Designing a minibinder against YurZ

The target is YurZ, an alkylhydroperoxidase/carboxymuconolactone decarboxylase family protein from Bacillaceae: MSSMVELKHLQQLNAQVTSDIEKLNEHYPEIQKSYLQLQDDVLEDGYVSRKDKELILVGINAARRYEKGMIHHTKRAIDSGATIHELVETLTPCILSRGIPAWLEGIKAIDYAQDYLGEKDVNLEHPGEVSDISTIQEALDYFKTEANGQKPNWVSLLQSEAEHVLLHYGQLRSSILKDGYLERKMKEFTLIGINVAEQYEEGVRLHVNAAKKLGATPEELAEVALTATLTAGIPAWFEISEYL

The starting design is a 94-residue minibinder: NPRLDRVIKRIFRLFSDFKQNLMLIFTYLPDGKEVQQQLLDDMEEILAALQRAIEAEGDPARQEELIDELEAAVDRMERRHDDAVAEAEELKRQ

Folding the sequences together gives this model.
């Protein structure tokens, strides 16, 4: 990498710090202090580790395409012991909620992490690269199981109108949600956080139920929900607490 | 130049750490505004020193002298930053 490219990146970081200092000096210091205290309380090690809470926030910010928040929490996750492999796997679930554009935003966090760690030659293995699903019937069975035994109407519509889309979506979803460097439970926590932040009740219910099947405790789920409120606000907490 | 690459990595970590600690320093350190400005001045000094070291690539002896100066500037900012964070964290616990 060219040293001049690195200088430009550092100049951009300096400009960002300058802007943040100006904002802090001009705006709402008591609100900022209260937010910092809230953030510390929510993100401390608990039933869910600080590392995992930071990874959840990386996923939420990627899904919302908020680069500053995503990079902020990427650094905090790495400083808490997260690996680039874990970072990748908290970001691939964003494809399921917000599509490829959310994943493309997440690549910026991976680039940042490689630069921050000095690990530019990391060979990223592709965990779960082969789905167990190869037929339409296997895709139907997968979605039926994921929906607690009842085939959803949207699955039936895809089967009748776009059968290959159903197959390939089943392959994609199952591959992303396999245990890898992160367990599926942790990937479900990220999806809970994303759906809480977007105030999509049905998505929250679906992924809370999936996490419970994987052994998530009420205490873990409460901490995931509170972590999401750092981006969604208190109304999201009132809504999700009914499902814990 | 491996030495320069290591210093660049160190600078990136230090700038990133300072950015993350802006609210901590601002909120809890009584002279936080002054300390933040001093650290911003340190960043500018480091960037200027880094640019000079990069521009000396064709003169290895001169480049090593400029890397010495760069490392000294990084050391100064690092000490100021770490001292500020430690004091702010102690005050936060009160």

The site is a largely helical surface, taking in the target's N-terminal stretch and residues around Leu36, Lys75 and Tyr116. The three-helix binder meets it mainly with its first two helices. All structures here are models, and every effect on binding is computed rather than measured. Each trial makes substitutions in the running best, initially the starting design, and is compared with it.

1. Q: What do Q20D, M23F and F26M do together? A: Predicted binding is essentially unchanged. Binder Asp20 forms a salt bridge with target Lys75, which glutamine could not. Phe23 adds target Tyr28 to methionine's contacts, while Met26 trades target Leu24 and Pro29 for Asn25 and Tyr28. Gains and losses may cancel, and the starting design stays.

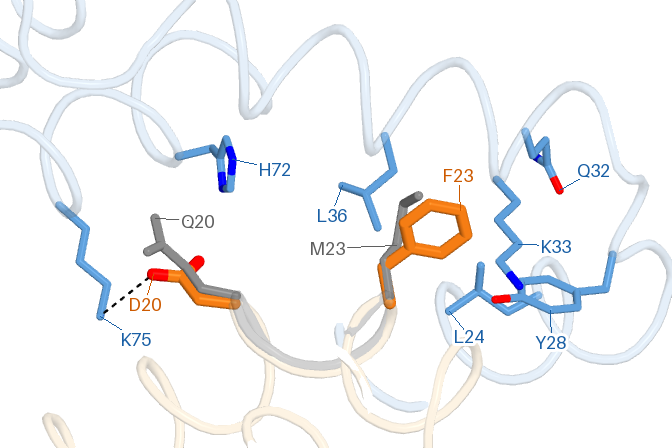
M23F and Q20D near target Leu24, Tyr28, His72 and Lys75, with old side chains gray, new ones orange and target residues blue. Here and below, any dashes link polar atoms that lie close in one sampled model; the text follows the consensus of the predictions, so the two can differ.

2. Q: How do K9V, L22E and Y28A fare? A: The variant is predicted to bind worse, and has no reliable pose. Binder Lys9 and Tyr28 had little contact, but Leu22 lay against target Val17, Asp20 and Ile21. Glutamate may be unwelcome beside that aspartate, though its effect is not isolated.

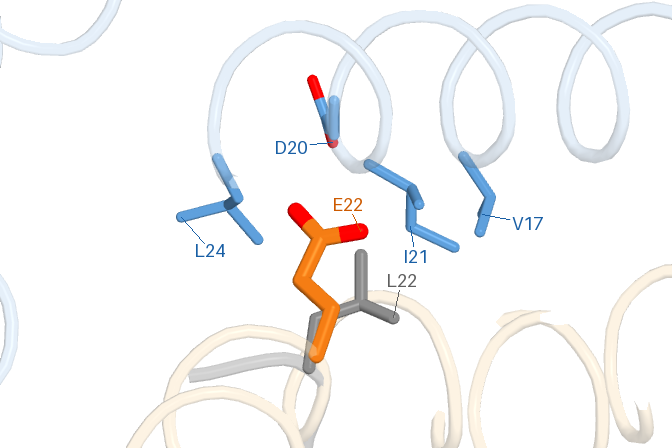
L22E with target Val17, Asp20, Ile21 and Leu24.

3. Q: What about L40F, L47H and L50I in helix 2? A: The predicted effect is strongly negative. The original leucines line the target helix from Leu7 to Ile21. Changing their shape and polarity together plausibly spoils the fit, but the model is too uncertain to show how.

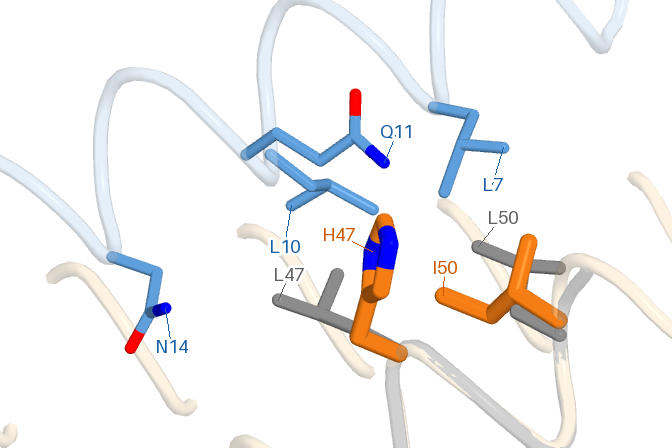
L47H and L50I, laid onto the earlier pose, with target Leu7, Leu10, Gln11 and Asn14.

4. Q: What does Q20D do alone? A: It is predicted to bind more tightly. Glutamine hydrogen-bonded to the backbone of target His72; aspartate still bonds to that residue and adds the Lys75 salt bridge. This basic patch seems to suit a negative charge despite nearby target Asp79, and the other substitutions in trial 1 apparently offset the benefit. Q20D enters the running best.

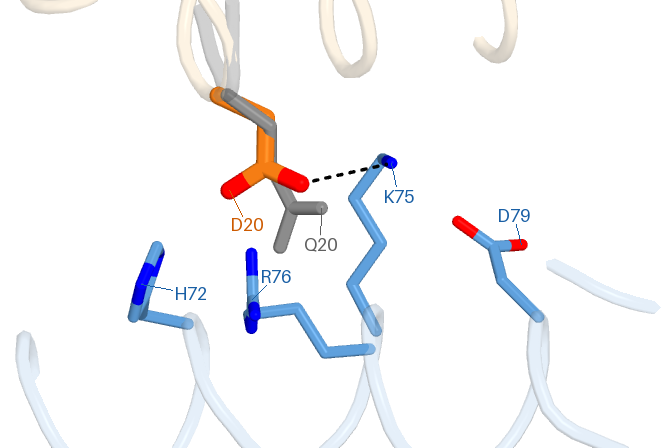
Q20D with target His72, Lys75, Arg76 and Asp79.

5. Q: What follows from K19L, F26I and K33S? A: Predicted binding is improved. Binder Leu19 gives up a salt bridge with target Asp20 but rests against it, Gln16 and Val17. Ile26 makes lighter contact than phenylalanine, and Ser33 replaces a salt bridge to target Glu26 with a hydrogen bond. These contacts do not readily explain the gain. All three are carried forward.

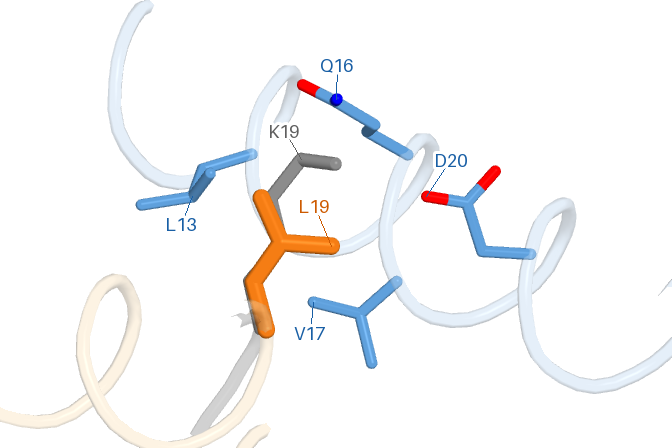
K19L with target Leu13, Gln16, Val17 and Asp20.

6. Q: How does the design respond to L22Q, Q36L and M43E? A: It is predicted to bind much more tightly. Where leucine only packed, binder Gln22 hydrogen-bonds to target Asn14 and Thr18, including their backbone. Binder Leu36 adds target Thr18 to the Ile21 contact, and Glu43, unlike methionine, hydrogen-bonds to target Asn14. The pose shifts, moving binder Ile11 and Phe12 from target Leu10 to Leu7. The new polar network is a plausible cause, but credit belongs to the set, which joins the running best.

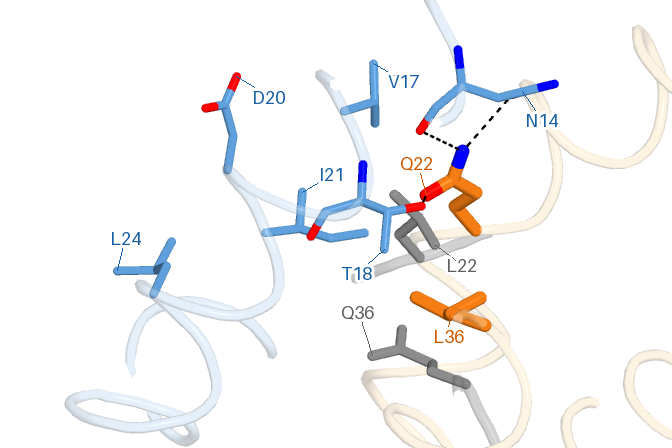
L22Q and Q36L with target Asn14, Val17, Thr18 and Ile21.

7. Q: What does S16T do? A: It is predicted to be strongly deleterious. Serine's hydrogen bond to target Tyr112 disappears, although threonine still touches that residue and Lys75. Binder Asp20 also loses a salt bridge it had acquired with target Arg76. The added methyl group may disturb a closely fitted polar spot.

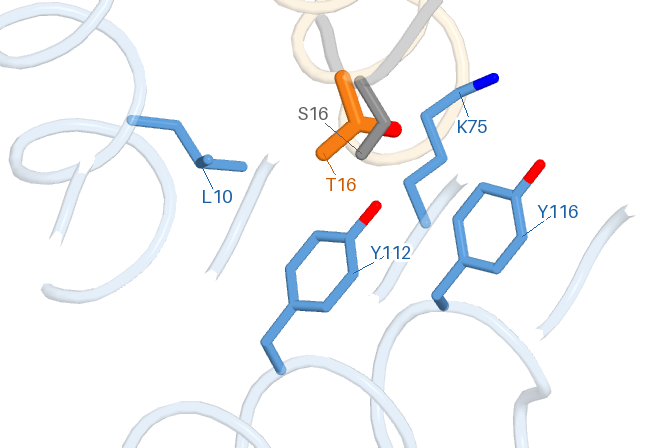
S16T with target Leu10, Lys75, Tyr112 and Tyr116.

8. Q: What happens with F15V, D17S and M23K? A: Predicted binding is reduced. Binder Val15 keeps target Leu10 and the backbone bond to Asn14, but cannot reach Leu7 or Gln11. Ser17 loses the salt bridge to target Lys75, and Lys23 retains target Ile21 while dropping Gln32 and Leu36. Any of these losses could contribute.

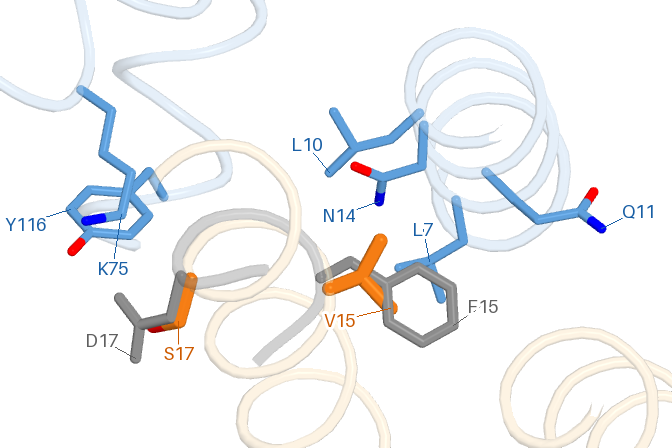
F15V and D17S with target Leu7, Leu10, Gln11 and Lys75.

9. Q: And F15V combined with R13F and S33R? A: This variant is predicted to bind far worse. Binder Phe13 spreads from target Tyr116 onto Tyr112 and Asp115, but Ser16 loses its bond to that same Tyr112. Val15 again covers less surface, and Arg33 lacks serine's hydrogen bond, by now made with target Glu22. The added aromatic contact apparently cannot compensate.

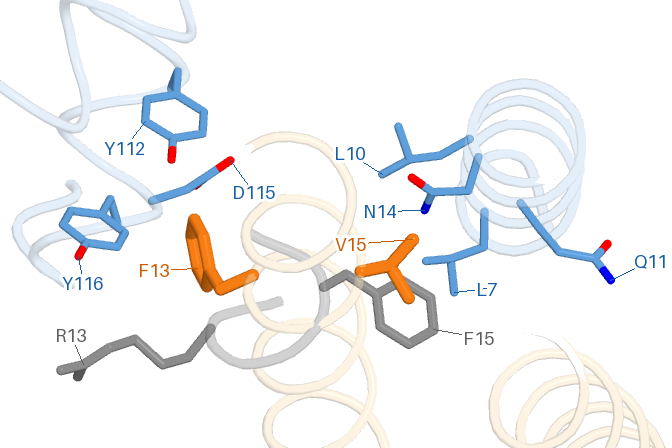
F15V and R13F with target Leu7, Leu10, Tyr112, Asp115 and Tyr116.

10. Q: What is the effect of E43T? A: The predicted effect is negative, and large. Threonine keeps a hydrogen bond to target Asn14 but loses glutamate's packing against it and Gln11. Binder Ile11, Phe12 and Phe15 also leave target Leu7. A hydrogen bond alone seems insufficient; glutamate's reach or charge may help hold the pose.

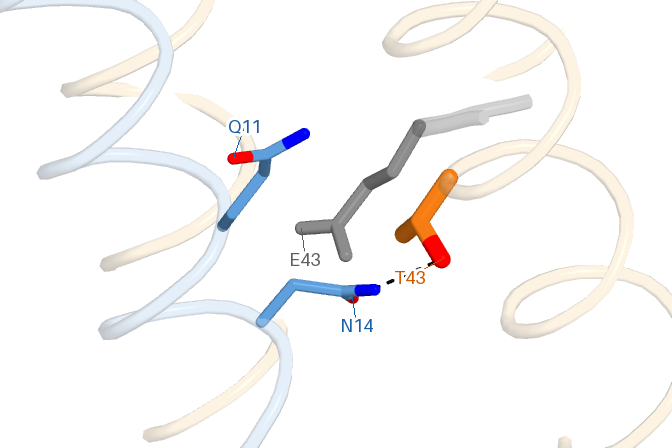
E43T with target Gln11 and Asn14.

11. Q: How do K9M, F18Q and L19S perform? A: The design is predicted to bind much more weakly, with no dependable pose. Binder Lys9 only grazed the target, whereas Phe18 rested on target Asn14 and Leu19 on Val17 and Ile71. Smaller polar replacements may leave the middle of the interface poorly filled.

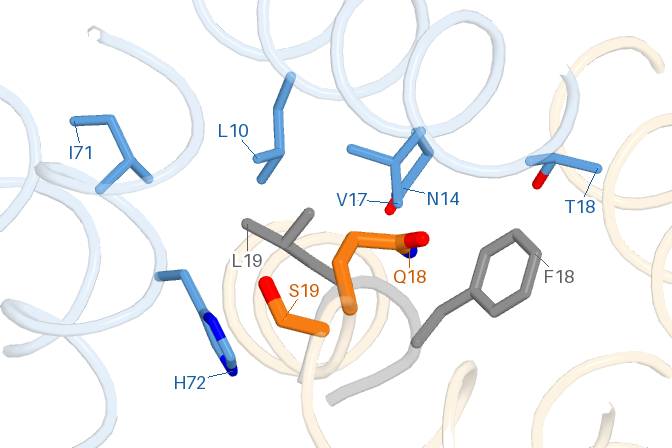
L19S and F18Q, laid onto the earlier pose, with target Asn14, Val17, Thr18 and Ile71.

12. Q: What comes of Q22A, M23E and E43M? A: Predicted binding is sharply reduced. Binder Ala22 and Met43 lose their predecessors' hydrogen bonds around target Asn14 and Thr18, and Glu23 puts a charge against target Leu24 and Leu36. The pose shifts, returning binder Ile11 and Phe12 to target Leu10. This fits a role for the polar network, though Glu23 may share the blame.

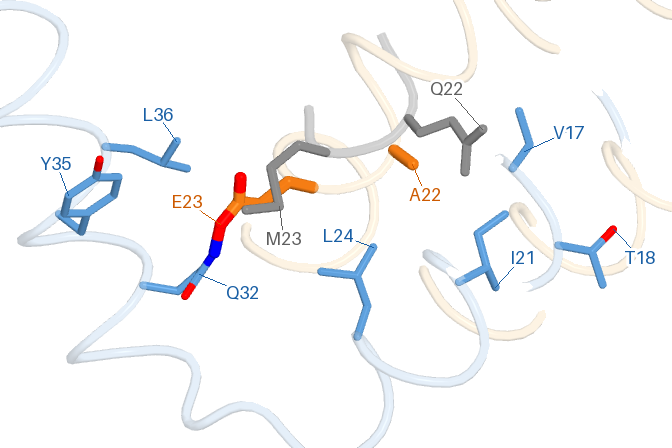
Q22A and M23E with target Val17, Thr18, Ile21, Leu24 and Leu36.

13. Q: What do I11R, F18Y and L50K bring? A: They are predicted to be highly deleterious, and the binder cannot be placed with confidence. Its Ile11 and Leu50 touched target Leu7 and Met4, greasy partners that probably suit charged side chains poorly. The effect of Tyr18's added hydroxyl near target Asn14 cannot be separated out.

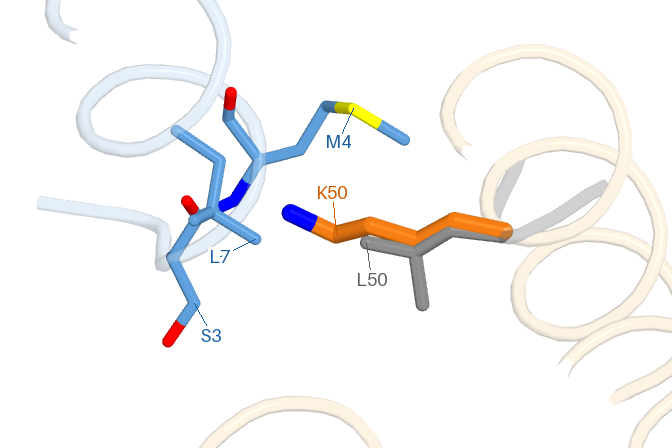
L50K, laid onto the earlier pose, with target Ser3, Met4 and Leu7.

14. Q: What about F12L, R13Q and T27E? A: The variant is predicted to bind much worse. Binder Leu12 swaps target Glu6 for Tyr116, and Gln13 gains a hydrogen bond to that tyrosine. Glu27 bonds to target Gln32 but leaves Leu36, while binder Phe15 loses target Leu7. Lost packing may outweigh the new bonds, although the contacts hardly explain so large a drop.

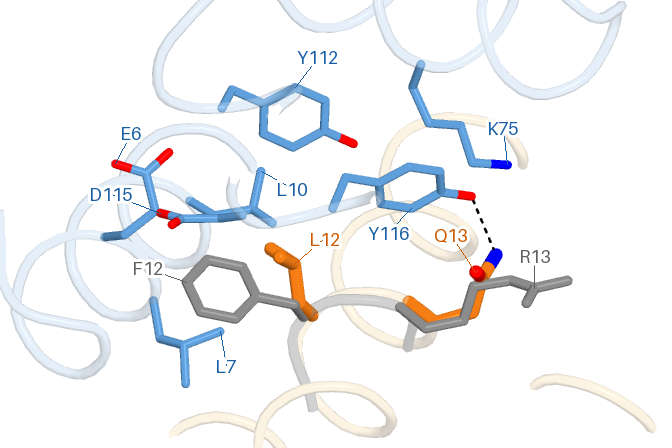
F12L and R13Q with target Glu6, Leu7, Asp115 and Tyr116.

15. Q: What does R3K change? A: It is predicted to be neutral. Neither side chain makes lasting contact with the target, and the positive charge is preserved. The running best keeps Arg3.

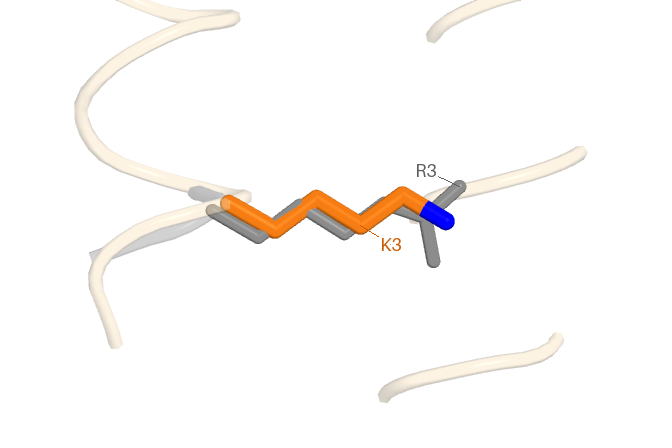
R3K, with no target residue close enough to draw.

16. Q: How does E44S fare? A: Predicted binding is about the same. Glutamate only brushed target Gln11; serine hydrogen-bonds to it, while binder Phe15 loses contact with it. The exchange may simply balance, and it is not carried forward.

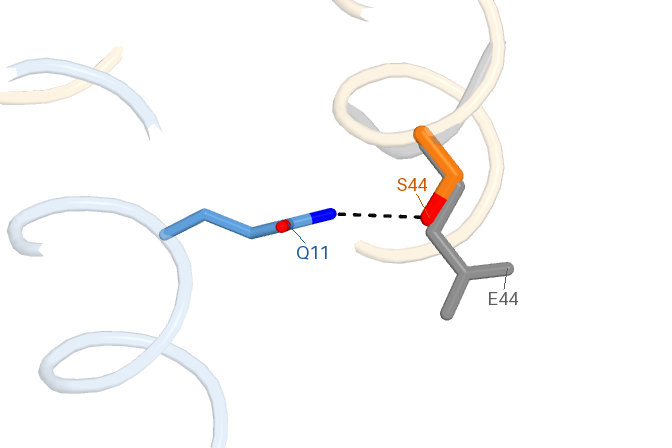
E44S with target Gln11.

17. Q: What results from Q22R, T27W and E43Q? A: The predicted effect is strongly negative, and no trustworthy pose emerges. Binder Gln22 and Glu43 both bonded to target Asn14, while Thr27 sat against target Lys33 and Leu36. Bulkier residues at 22 and 27, or the lost charge at 43, could each disrupt that arrangement.

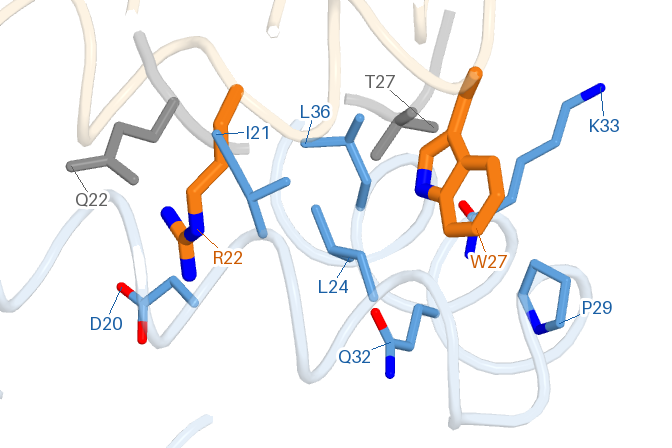
Q22R and T27W with target Asp20, Ile21, Leu24, Lys33 and Leu36.

The overall best comes from trial 6 and carries K19L, Q20D, L22Q, F26I, K33S, Q36L and M43E. It has a confidently modelled interface and is predicted to bind far more tightly than the start.

Its sequence is: NPRLDRVIKRIFRLFSDFLDNQMLIITYLPDGSEVLQQLLDDEEEILAALQRAIEAEGDPARQEELIDELEAAVDRMERRHDDAVAEAEELKRQ

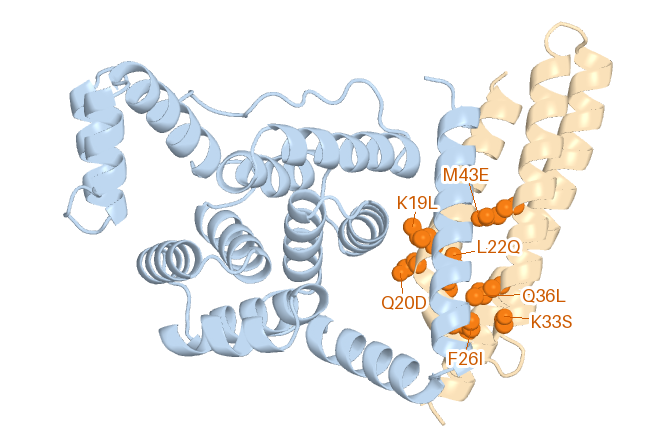
The final complex, with the target pale blue, the binder pale orange and side chains that differ from the start as orange spheres.

What does this target want? The predictions favor a polar center with hydrophobic packing around it. Single substitutions give the clearest evidence: aspartate at binder position 20, facing target His72, Lys75 and Arg76; a small serine at 16, bonding to target Tyr112; and a long glutamate at 43, reaching target Gln11 and Asn14. Grouped substitutions also support glutamine at 22, bonding to target Asn14 and Thr18.

With less certainty about each position, the predictions favor keeping binder Ile11, Phe12, Phe15, Leu47 and Leu50 over the target's Met4 to Gln11 stretch, and Phe18, Leu19, Met23, Leu36 and Leu40 farther along the site. They argue against threonine at 16 or 43, shrinking the large hydrophobic residues, or placing charges against the target's nonpolar side chains. Binder positions 3 and 44 tolerate the substitutions tried, and an extra hydrogen bond does not by itself ensure better predicted binding.